# Designing a minibinder against a PD-(D/E)XK family nuclease

The surface this binder covers is built mostly from helices, with a few loops alongside. It belongs to a PD-(D/E)XK nuclease family protein from an uncultured Acetatifactor species.

The target sequence, possibly a single domain of that protein: MDNHEIENLLKTVCERRKKHMAQETPAYNILAAIGEERDEAHIHSKIIYFLLDRTYDEDGENDFLKFFLREIQIPEQYIGGPWRVCREQAFEEGRIDFVMESEKFCAAIEMKIDAGDGERQLERYDMFCRKKGKAYRIYYLTLNGSAPDRQSVGSMDRQRLFLISFRKEILDWLQRCMDTAREGSYRYT

The starting minibinder, 67 residues long: DEDEYFKILKIMIEIIAPLAKKGKISKAEALEIMTDVVQDVMSINGSDDSKRYVYRIADKALESFEE

Structure prediction before any mutation:
């Protein structure tokens, strides 16, 4: 397949997208606004956020979010209730790739696909989470589960630092999500 | 490893079509994320065969919306 064939496929996808956008209601406009910051971030980040932020029932339950919380071993006592997911959470000293938060718990996730750590990056995240005054964990997500640089960790509480990987936690989570998406047959309206 | 990158991306793409078929997301949402996937794949380093593989999976996922 040459570049011309690839570009024709992309044009077809874009034309189908425009057709469906014209038929969609304000709910699509909200989701488009969520995706409007199309930076040079990896597509994995966008898809993970999309799956985590979607609600799939009338009660506000998000099975994919709950599967994720269990996969990263959030204690079961914290999994219930509403959770919020924020991508690219800005604060005074930086930006966190994901912050997942409920009334009782905060999980910050730094996703490293390509670049190395910034100086005291995870230490700054620890300080940010600590100020919330509730239970929290900091997850360092890499392809294979590599540890962060000591420079990034600094003086943070290492008992709050958890290593997760795409090869284990993300793949297991995605498999569970796929199994659930294929098994569901009906939803009562 | 680029092979792991595309394996993970493949699974992520394959989840989208069942969600759209079951009405858990709209077809417009599914097409938006698939457009982003195709554009991002064009910009990364990788073999032409790996890129064609992702495009075929995305195209197949999109075809399921028409049934």
């Amino acid at each position: 397949m040459d570049n011309h064939e690839i570009e024709n496929l992309l044009k077809t996808v874009c034309e189908r997208r425009k057709k469906h956008m014209a038929q969609e209601t304000p709910a699509y406009n909200i989701l488009a606004a969520i995706g409007e910051e199309r930076d040079e971030a990896h597509i994995h980040s966008k898809i993970i956020y999309f799956l985590l932020d979607r609600t799939y029932d009338e009660d506000g339950e998000n099975d994919f979010l709950k599967f994720f919380l269990r996969e990263i071993q959030i204690p079961e006592q914290y999994i219930g209730g509403p959770w919020r997911v924020c991508r690219e959470q800005a604060f005074e000293e930086g930006r966190i790739d994901f912050v997942m938060e409920s009334e009782k718990f905060c999980a910050a996730i730094e996703m490293k696909i390509d670049a190395g750590d910034g100086e005291r990056q995870l230490e700054r995240y620890d300080m940010f989470c600590r100020k919330k005054g509730k239970a929290y964990r900091i997850y360092y997500l890499t392809l294979n589960g590599s540890a962060p640089d000591r420079q990034s960790v600094g003086s943070m509480d290492r008992q709050r630092l958890f290593l997760i990987s795409f090869r284990k936690e993300i793949l297991d989570w995605l498999q569970r999500c796929m199994d659930t998406a294929r098994e569901g047959s009906y939803r009562y309206t | 490893d680029e092979d792991e990158y595309f394996k993970i991306l493949k699974i992520m793409i394959e989840i989208i079509a069942p969600l759209a078929k079951k009405g858990k997301i709209s077809k417009a949402e599914a097409l938006e994320i698939m457009t982003d996937v195709v554009q991002d794949v064009m910009s990364i380093n990788g073999s032409d065969d790996s890129k064609r593989y992702v495009y075929r999976i995305a195209d197949k996922a999109l075809e399921s919306f028409e049934e």

All structures and binding effects described here are computed predictions, not measurements. Each design adds mutations to the reference, meaning the best binder so far. The first reference is the starting sequence, which cannot be placed reliably on the target.

Design 1. Do Lys22Gln and Asp40Arg weaken binding? Result: No, predicted binding looks unaffected. The mutations remove a positive charge from binder helix 1 and reverse a negative one on helix 2. Neither version docks convincingly, and the reference stays.

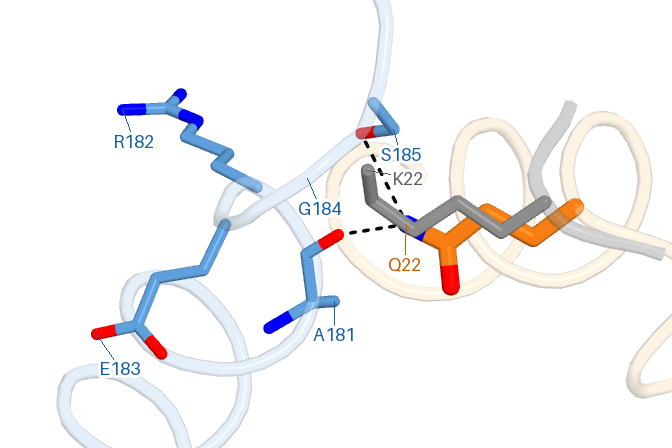
Lys22Gln near target Ala181 and Arg182, with the old side chain gray, the new one orange and target residues blue. Here and below, any dashes link polar atoms that lie close in one sampled model; the text counts only contacts that most of the models share.

Design 2. Is the Met12Arg, Glu66Asp variant a stronger binder than the reference? Result: No, it is predicted to be weaker. Helix 1 trades a hydrophobic side chain for a charge, and an acid on helix 3 shortens. With no dependable pose, contacts cannot explain the loss.

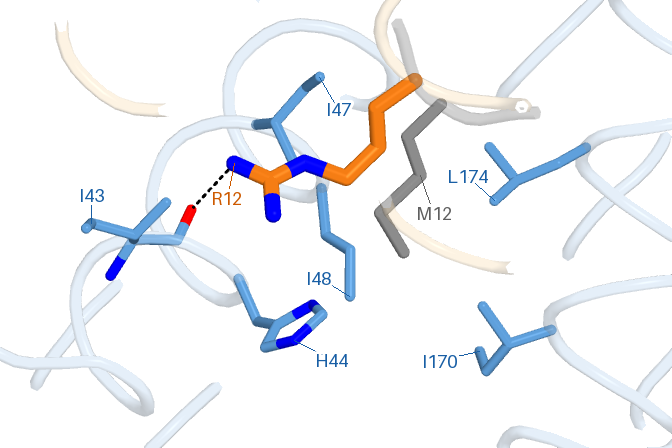
Met12Arg with target His44, Ile47 and Leu174.

Design 3. Is Leu31His with Asp40Glu a gain or a loss for binding? Result: Seemingly neither; the prediction is a wash. Helix 2 gets a more polar side chain and a longer acid, but the binder's placement remains uncertain and neither is kept.

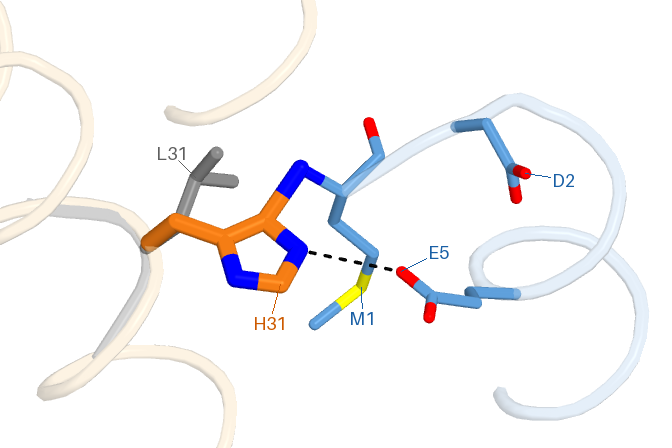
Leu31His near target Met1, Asp2 and Glu5, with the old binder laid onto the new pose.

Design 4. Does Leu19Met weaken or strengthen the association? Result: It weakens the modelled association. Branched leucine may suit this helix 1 position better than flexible methionine, though there are no trustworthy contacts to check.

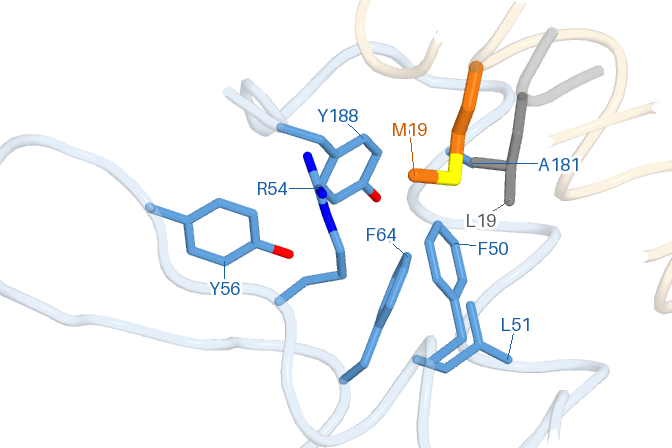
Leu19Met with target Tyr56, Phe64 and Ala181.

Design 5. What is the predicted binding consequence of Glu29Ile? Result: Decline. An acid on helix 2 becomes hydrophobic, and without a settled pose the cause stays open.

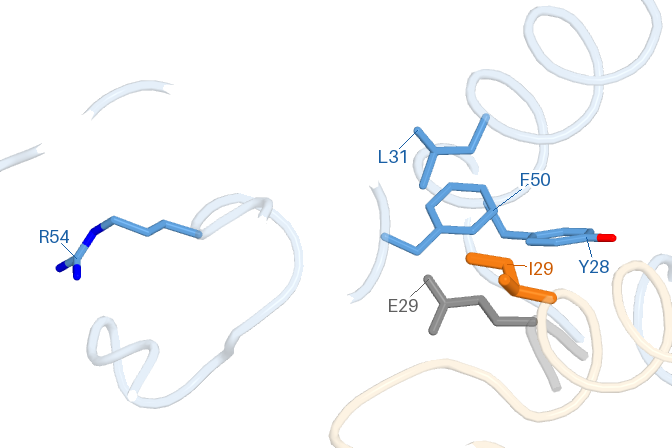
Glu29Ile with target Tyr28, Phe50 and Arg54.

Design 6. Is Leu19Asn with Asp36Glu a neutral change? Result: No, it is predicted to be detrimental. Helix 1 loses a hydrophobic side chain while an acid on helix 2 lengthens. Again, neither complex is clear enough to interpret.

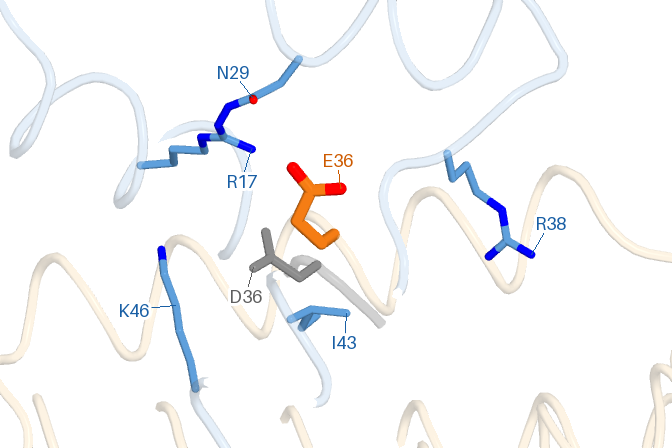
Asp36Glu with target Arg38, Ile43 and Lys46.

Design 7. Do Tyr5Leu and Ile33Phe weaken binding? Result: No, they greatly strengthen predicted binding. The binder now takes a well-defined position. Leu5 on helix 1 rests against target His44, while Phe33 on helix 2 nestles among target Tyr28, Lys46, Ile47 and Phe50. Nonpolar anchors on two helices plausibly fix the orientation, though their contributions cannot be separated. This becomes the reference.

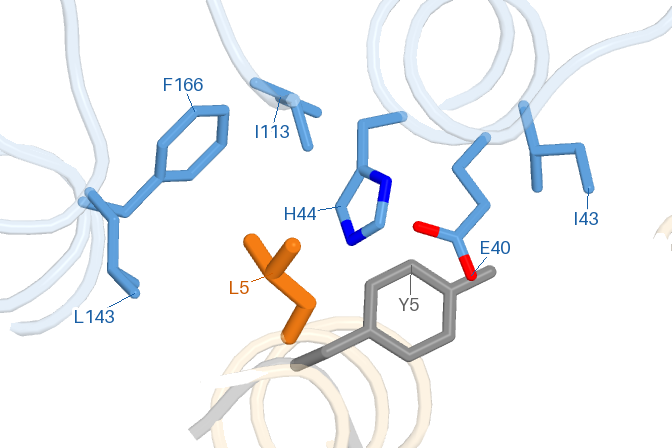
Tyr5Leu with target His44, Ile113, Leu143 and Phe166.

Design 8. Is the Pro18Phe, Glu63Asp variant a stronger binder than the reference? Result: No, it is computed to be weaker. Phe18 on helix 1 meets target Ala181 and Arg182, as proline does, and Asp63 on helix 3 turns a glancing contact with target Arg16 into a salt bridge. However, binder Leu19 and Lys22 lose their hold on target Ala181, and binder Lys24 leaves target Tyr56. The bulky ring may displace its neighbors.

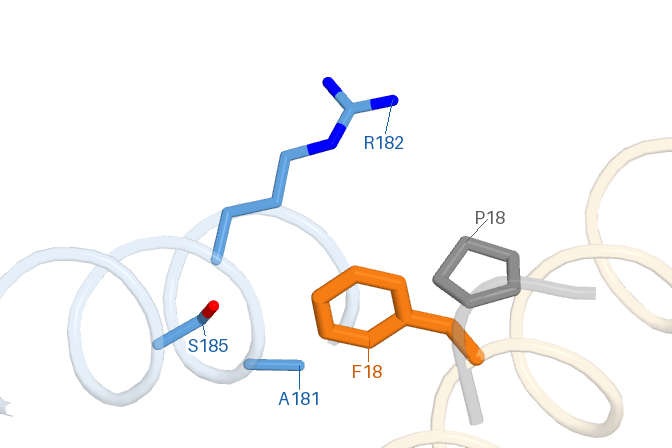
Pro18Phe with target Ala181, Arg182 and Ser185.

Design 9. Is Glu32Lys with Glu66Lys a gain or a loss? Result: Seemingly a large loss in predicted binding. In the reference, Glu32 on helix 2 and Glu66 on helix 3 form salt bridges with target Arg17 and Arg16, respectively. The variant no longer docks reliably, probably because lysines replace attraction with repulsion.

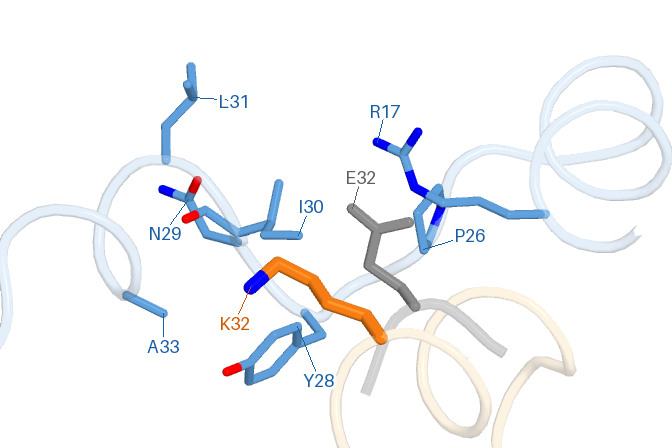
Glu32Lys near target Arg17 and Tyr28, with the variant laid onto the earlier design's pose.

Design 10. Do Val38Thr, Val41Glu and Glu66Gln weaken or strengthen the association? Result: They are predicted to weaken it. On helix 2, Thr38 only grazes target Leu10, where valine packs, and Glu41 gives up a light touch on target Ile43. Gln66 forfeits the salt bridge to target Arg16. Both the lost charge and polar groups facing hydrophobic surface could contribute.

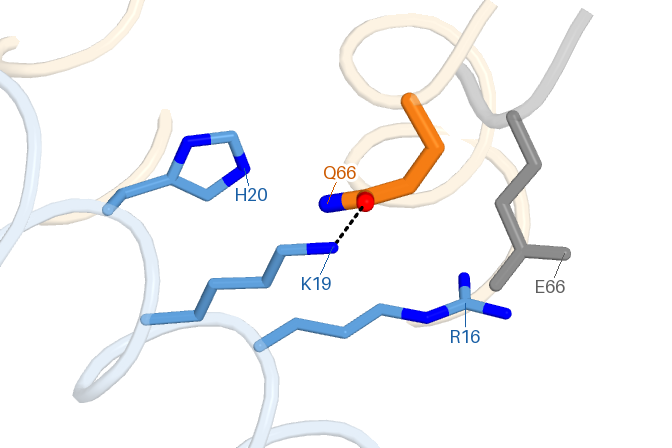
Glu66Gln with target Arg16, Lys19 and His20.

Design 11. What does Pro18Glu do to modelled binding? Result: Improvement. Like proline, glutamate lies against target Ala181 and Arg182. The pose shifts, with some packing lost and some gained elsewhere, so contacts give no clear explanation. Glutamate may suit the helix better than proline, and the nearby arginine better than either proline or phenylalanine. It joins the reference.

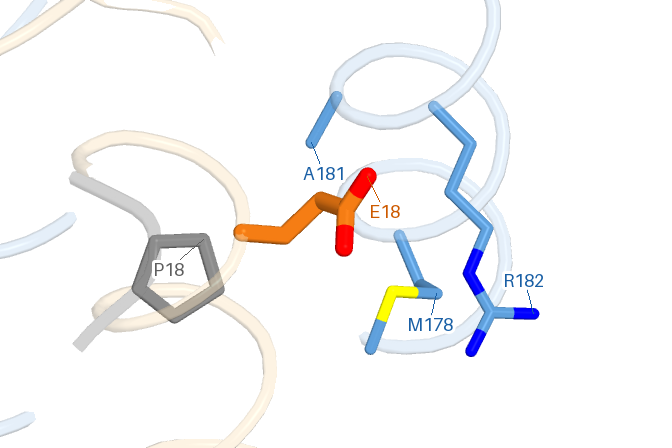
Pro18Glu with target Met178, Ala181 and Arg182.

Design 12. Are Asp1Met, Ile11Phe and Asp36Ser neutral together? Result: No, they are predicted to be beneficial. On helix 1, Ile11 contacts only target Leu174, whereas Phe11 also reaches target Gln175 and Met178. Ser36 swaps a salt bridge with target Lys46 for a hydrogen bond, and the binder's first residue still just brushes target Leu143. The ring's wider coverage is a plausible cause, although the pose also moves. All three carry forward.

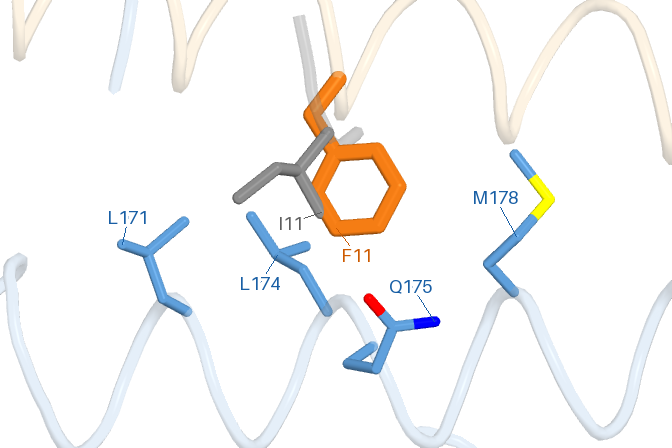
Ile11Phe with target Leu174, Gln175 and Met178.

Design 13. Do Leu19Phe and Ile25Tyr weaken binding? Result: Yes, in the prediction they do. Phe19 keeps leucine's target partners, Tyr56, Phe64 and Ala181. In the following loop, Tyr25 retains target Phe50 and adds target Arg54 and Tyr56. Yet the binder shifts, its Leu31 leaving target His20 and its Asp59 losing a salt bridge to target Arg16. Extra bulk here may spoil the fit elsewhere.

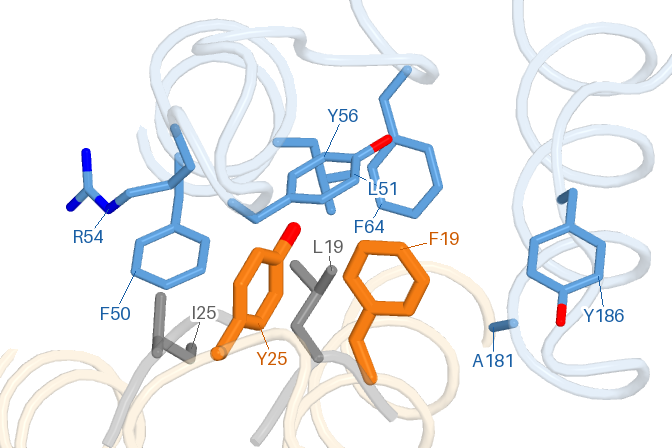
Leu19Phe and Ile25Tyr with target Phe50, Arg54, Tyr56 and Phe64.

Design 14. Is the Phe6Leu, Ile44Ser variant a stronger binder than the reference? Result: Yes, it is expected to be stronger. Position 6 on helix 1 makes no lasting target contact either way. In a binder loop, Ile44 leans on target Arg38 and Asp39, while Ser44 only skims target Arg38 and Ile43. The benefit may be indirect, since binder Met1 gains packing against target Glu40 and His44, plus a backbone hydrogen bond to that glutamate. Both mutations are kept.

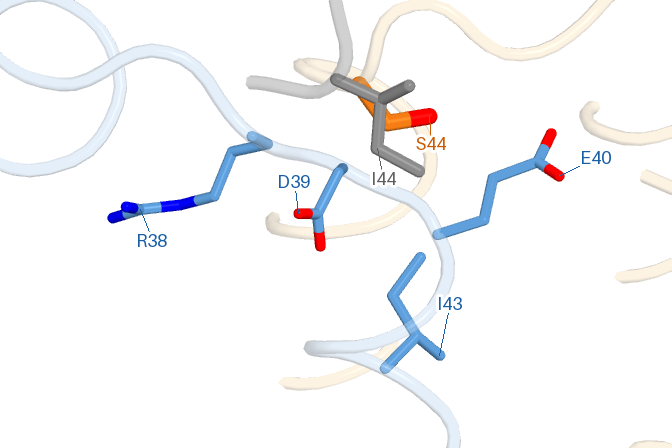
Ile44Ser with target Arg38, Asp39 and Ile43.

Design 15. Are Lys22Leu, Gln39Asn and Asp40Asn a gain or a loss? Result: Seemingly a heavy loss for computed binding. Leu22 exchanges faint contacts with target Ala181 and Arg182 for packing against target Ser185, and Asn39 loses a slight touch on target Leu10. Asn40 meets target Ile43 but lacks aspartate's salt bridge to target Lys46. That missing charge is a reasonable suspect, though the pose changes too.

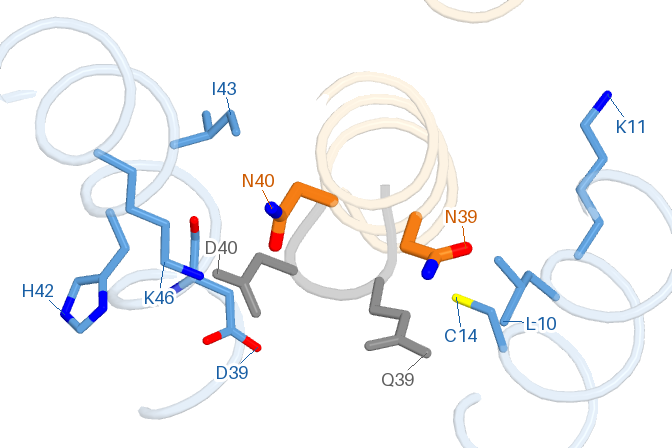
Asp40Asn and Gln39Asn with target Leu10, Ile43 and Lys46.

Design 16. Do Leu5Asp and Gly46Leu weaken or strengthen the association? Result: They sharply weaken the predicted association. Leu5 sits among target His44, Ile113, Leu143 and Phe166, whereas Asp5 loses that packing and brings a negative charge close to target Glu40. In a binder loop, Leu46 presses on the same glutamate, which glycine hardly reaches. Putting a charge on a hydrophobic anchor seems the likelier problem.

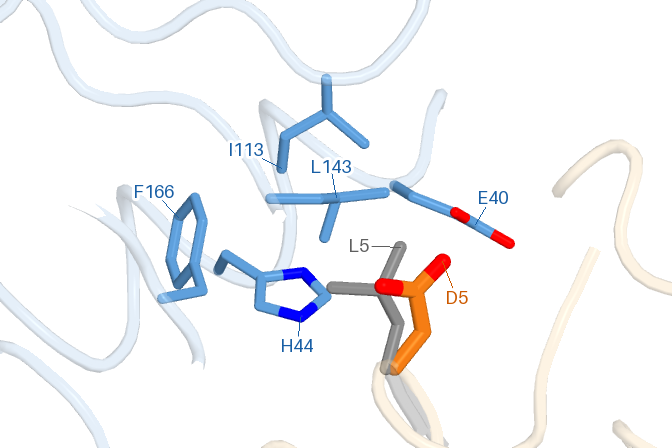
Leu5Asp with target Glu40, His44, Leu143 and Phe166.

Design 17. What is the predicted binding consequence of Gly46Ala with Phe65Ile? Result: Improvement. Ala46 turns glycine's marginal contact with target Glu40 into packing and may steady the loop. Position 65 on helix 3 has no stable target contact before or after, though an indirect contribution is possible. Both mutations are kept.

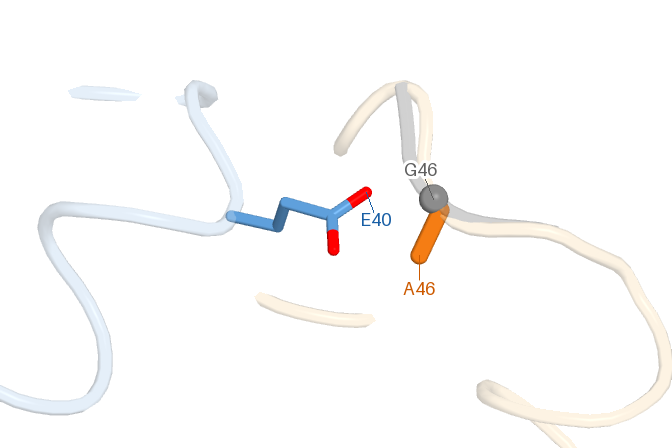
Gly46Ala with target Glu40.

Design 17 is the best overall, with a confidently modelled interface and far better predicted binding than the start. It carries Asp1Met, Tyr5Leu, Phe6Leu, Ile11Phe, Pro18Glu, Ile33Phe, Asp36Ser, Ile44Ser, Gly46Ala and Phe65Ile.

Its sequence: MEDELLKILKFMIEIIAELAKKGKISKAEALEFMTSVVQDVMSSNASDDSKRYVYRIADKALESIEE

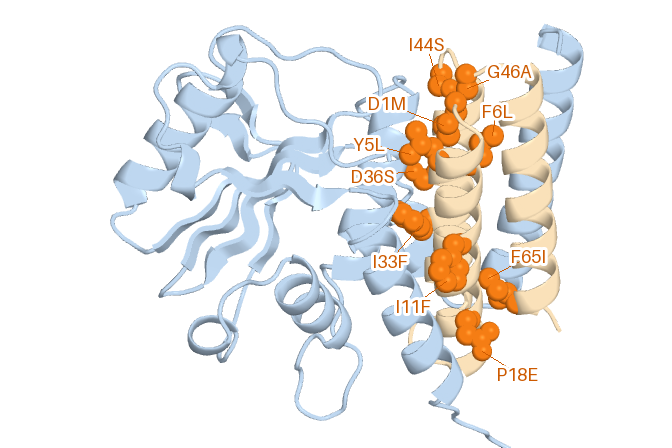
The final complex, with the target pale blue, the binder pale orange and side chains that differ from the start as orange spheres.

What does this target want from a binder? The predictions favor hydrophobic anchors on two helices. Binder Leu5 fits beside target His44 and Phe166, binder Phe11 covers target Leu174 and Met178, and binder Phe33 meets target Ile47 and Phe50. Each arrives with other mutations, so its individual value is inferred. The binder's Ile8, Leu9, Met12, Ile15 and Leu19 fill out this nonpolar face.

Around that face, the predictions favor acids opposite the target's positive charges. Binder Glu4 pairs with target Arg167, binder Glu29 with target Arg54, and binder Asp40 with target Arg38 and Lys46. The binder's Asp59, Glu63 and Glu66 gather around target Arg16. Glutamate at binder position 18, beside target Arg182, is the only gain traced to a single mutation. Small side chains appear to suit binder positions 36, 44 and 46.

The predictions argue against a negative charge at binder position 5, lysines facing target Arg16 and Arg17, and polar replacements for binder Val38 and Val41. Removing the binder's Asp40 charge also looks risky once the pose is established. Binder Leu19 seems best left alone, as designs with methionine, asparagine or phenylalanine there all fare worse, though only methionine is tested by itself.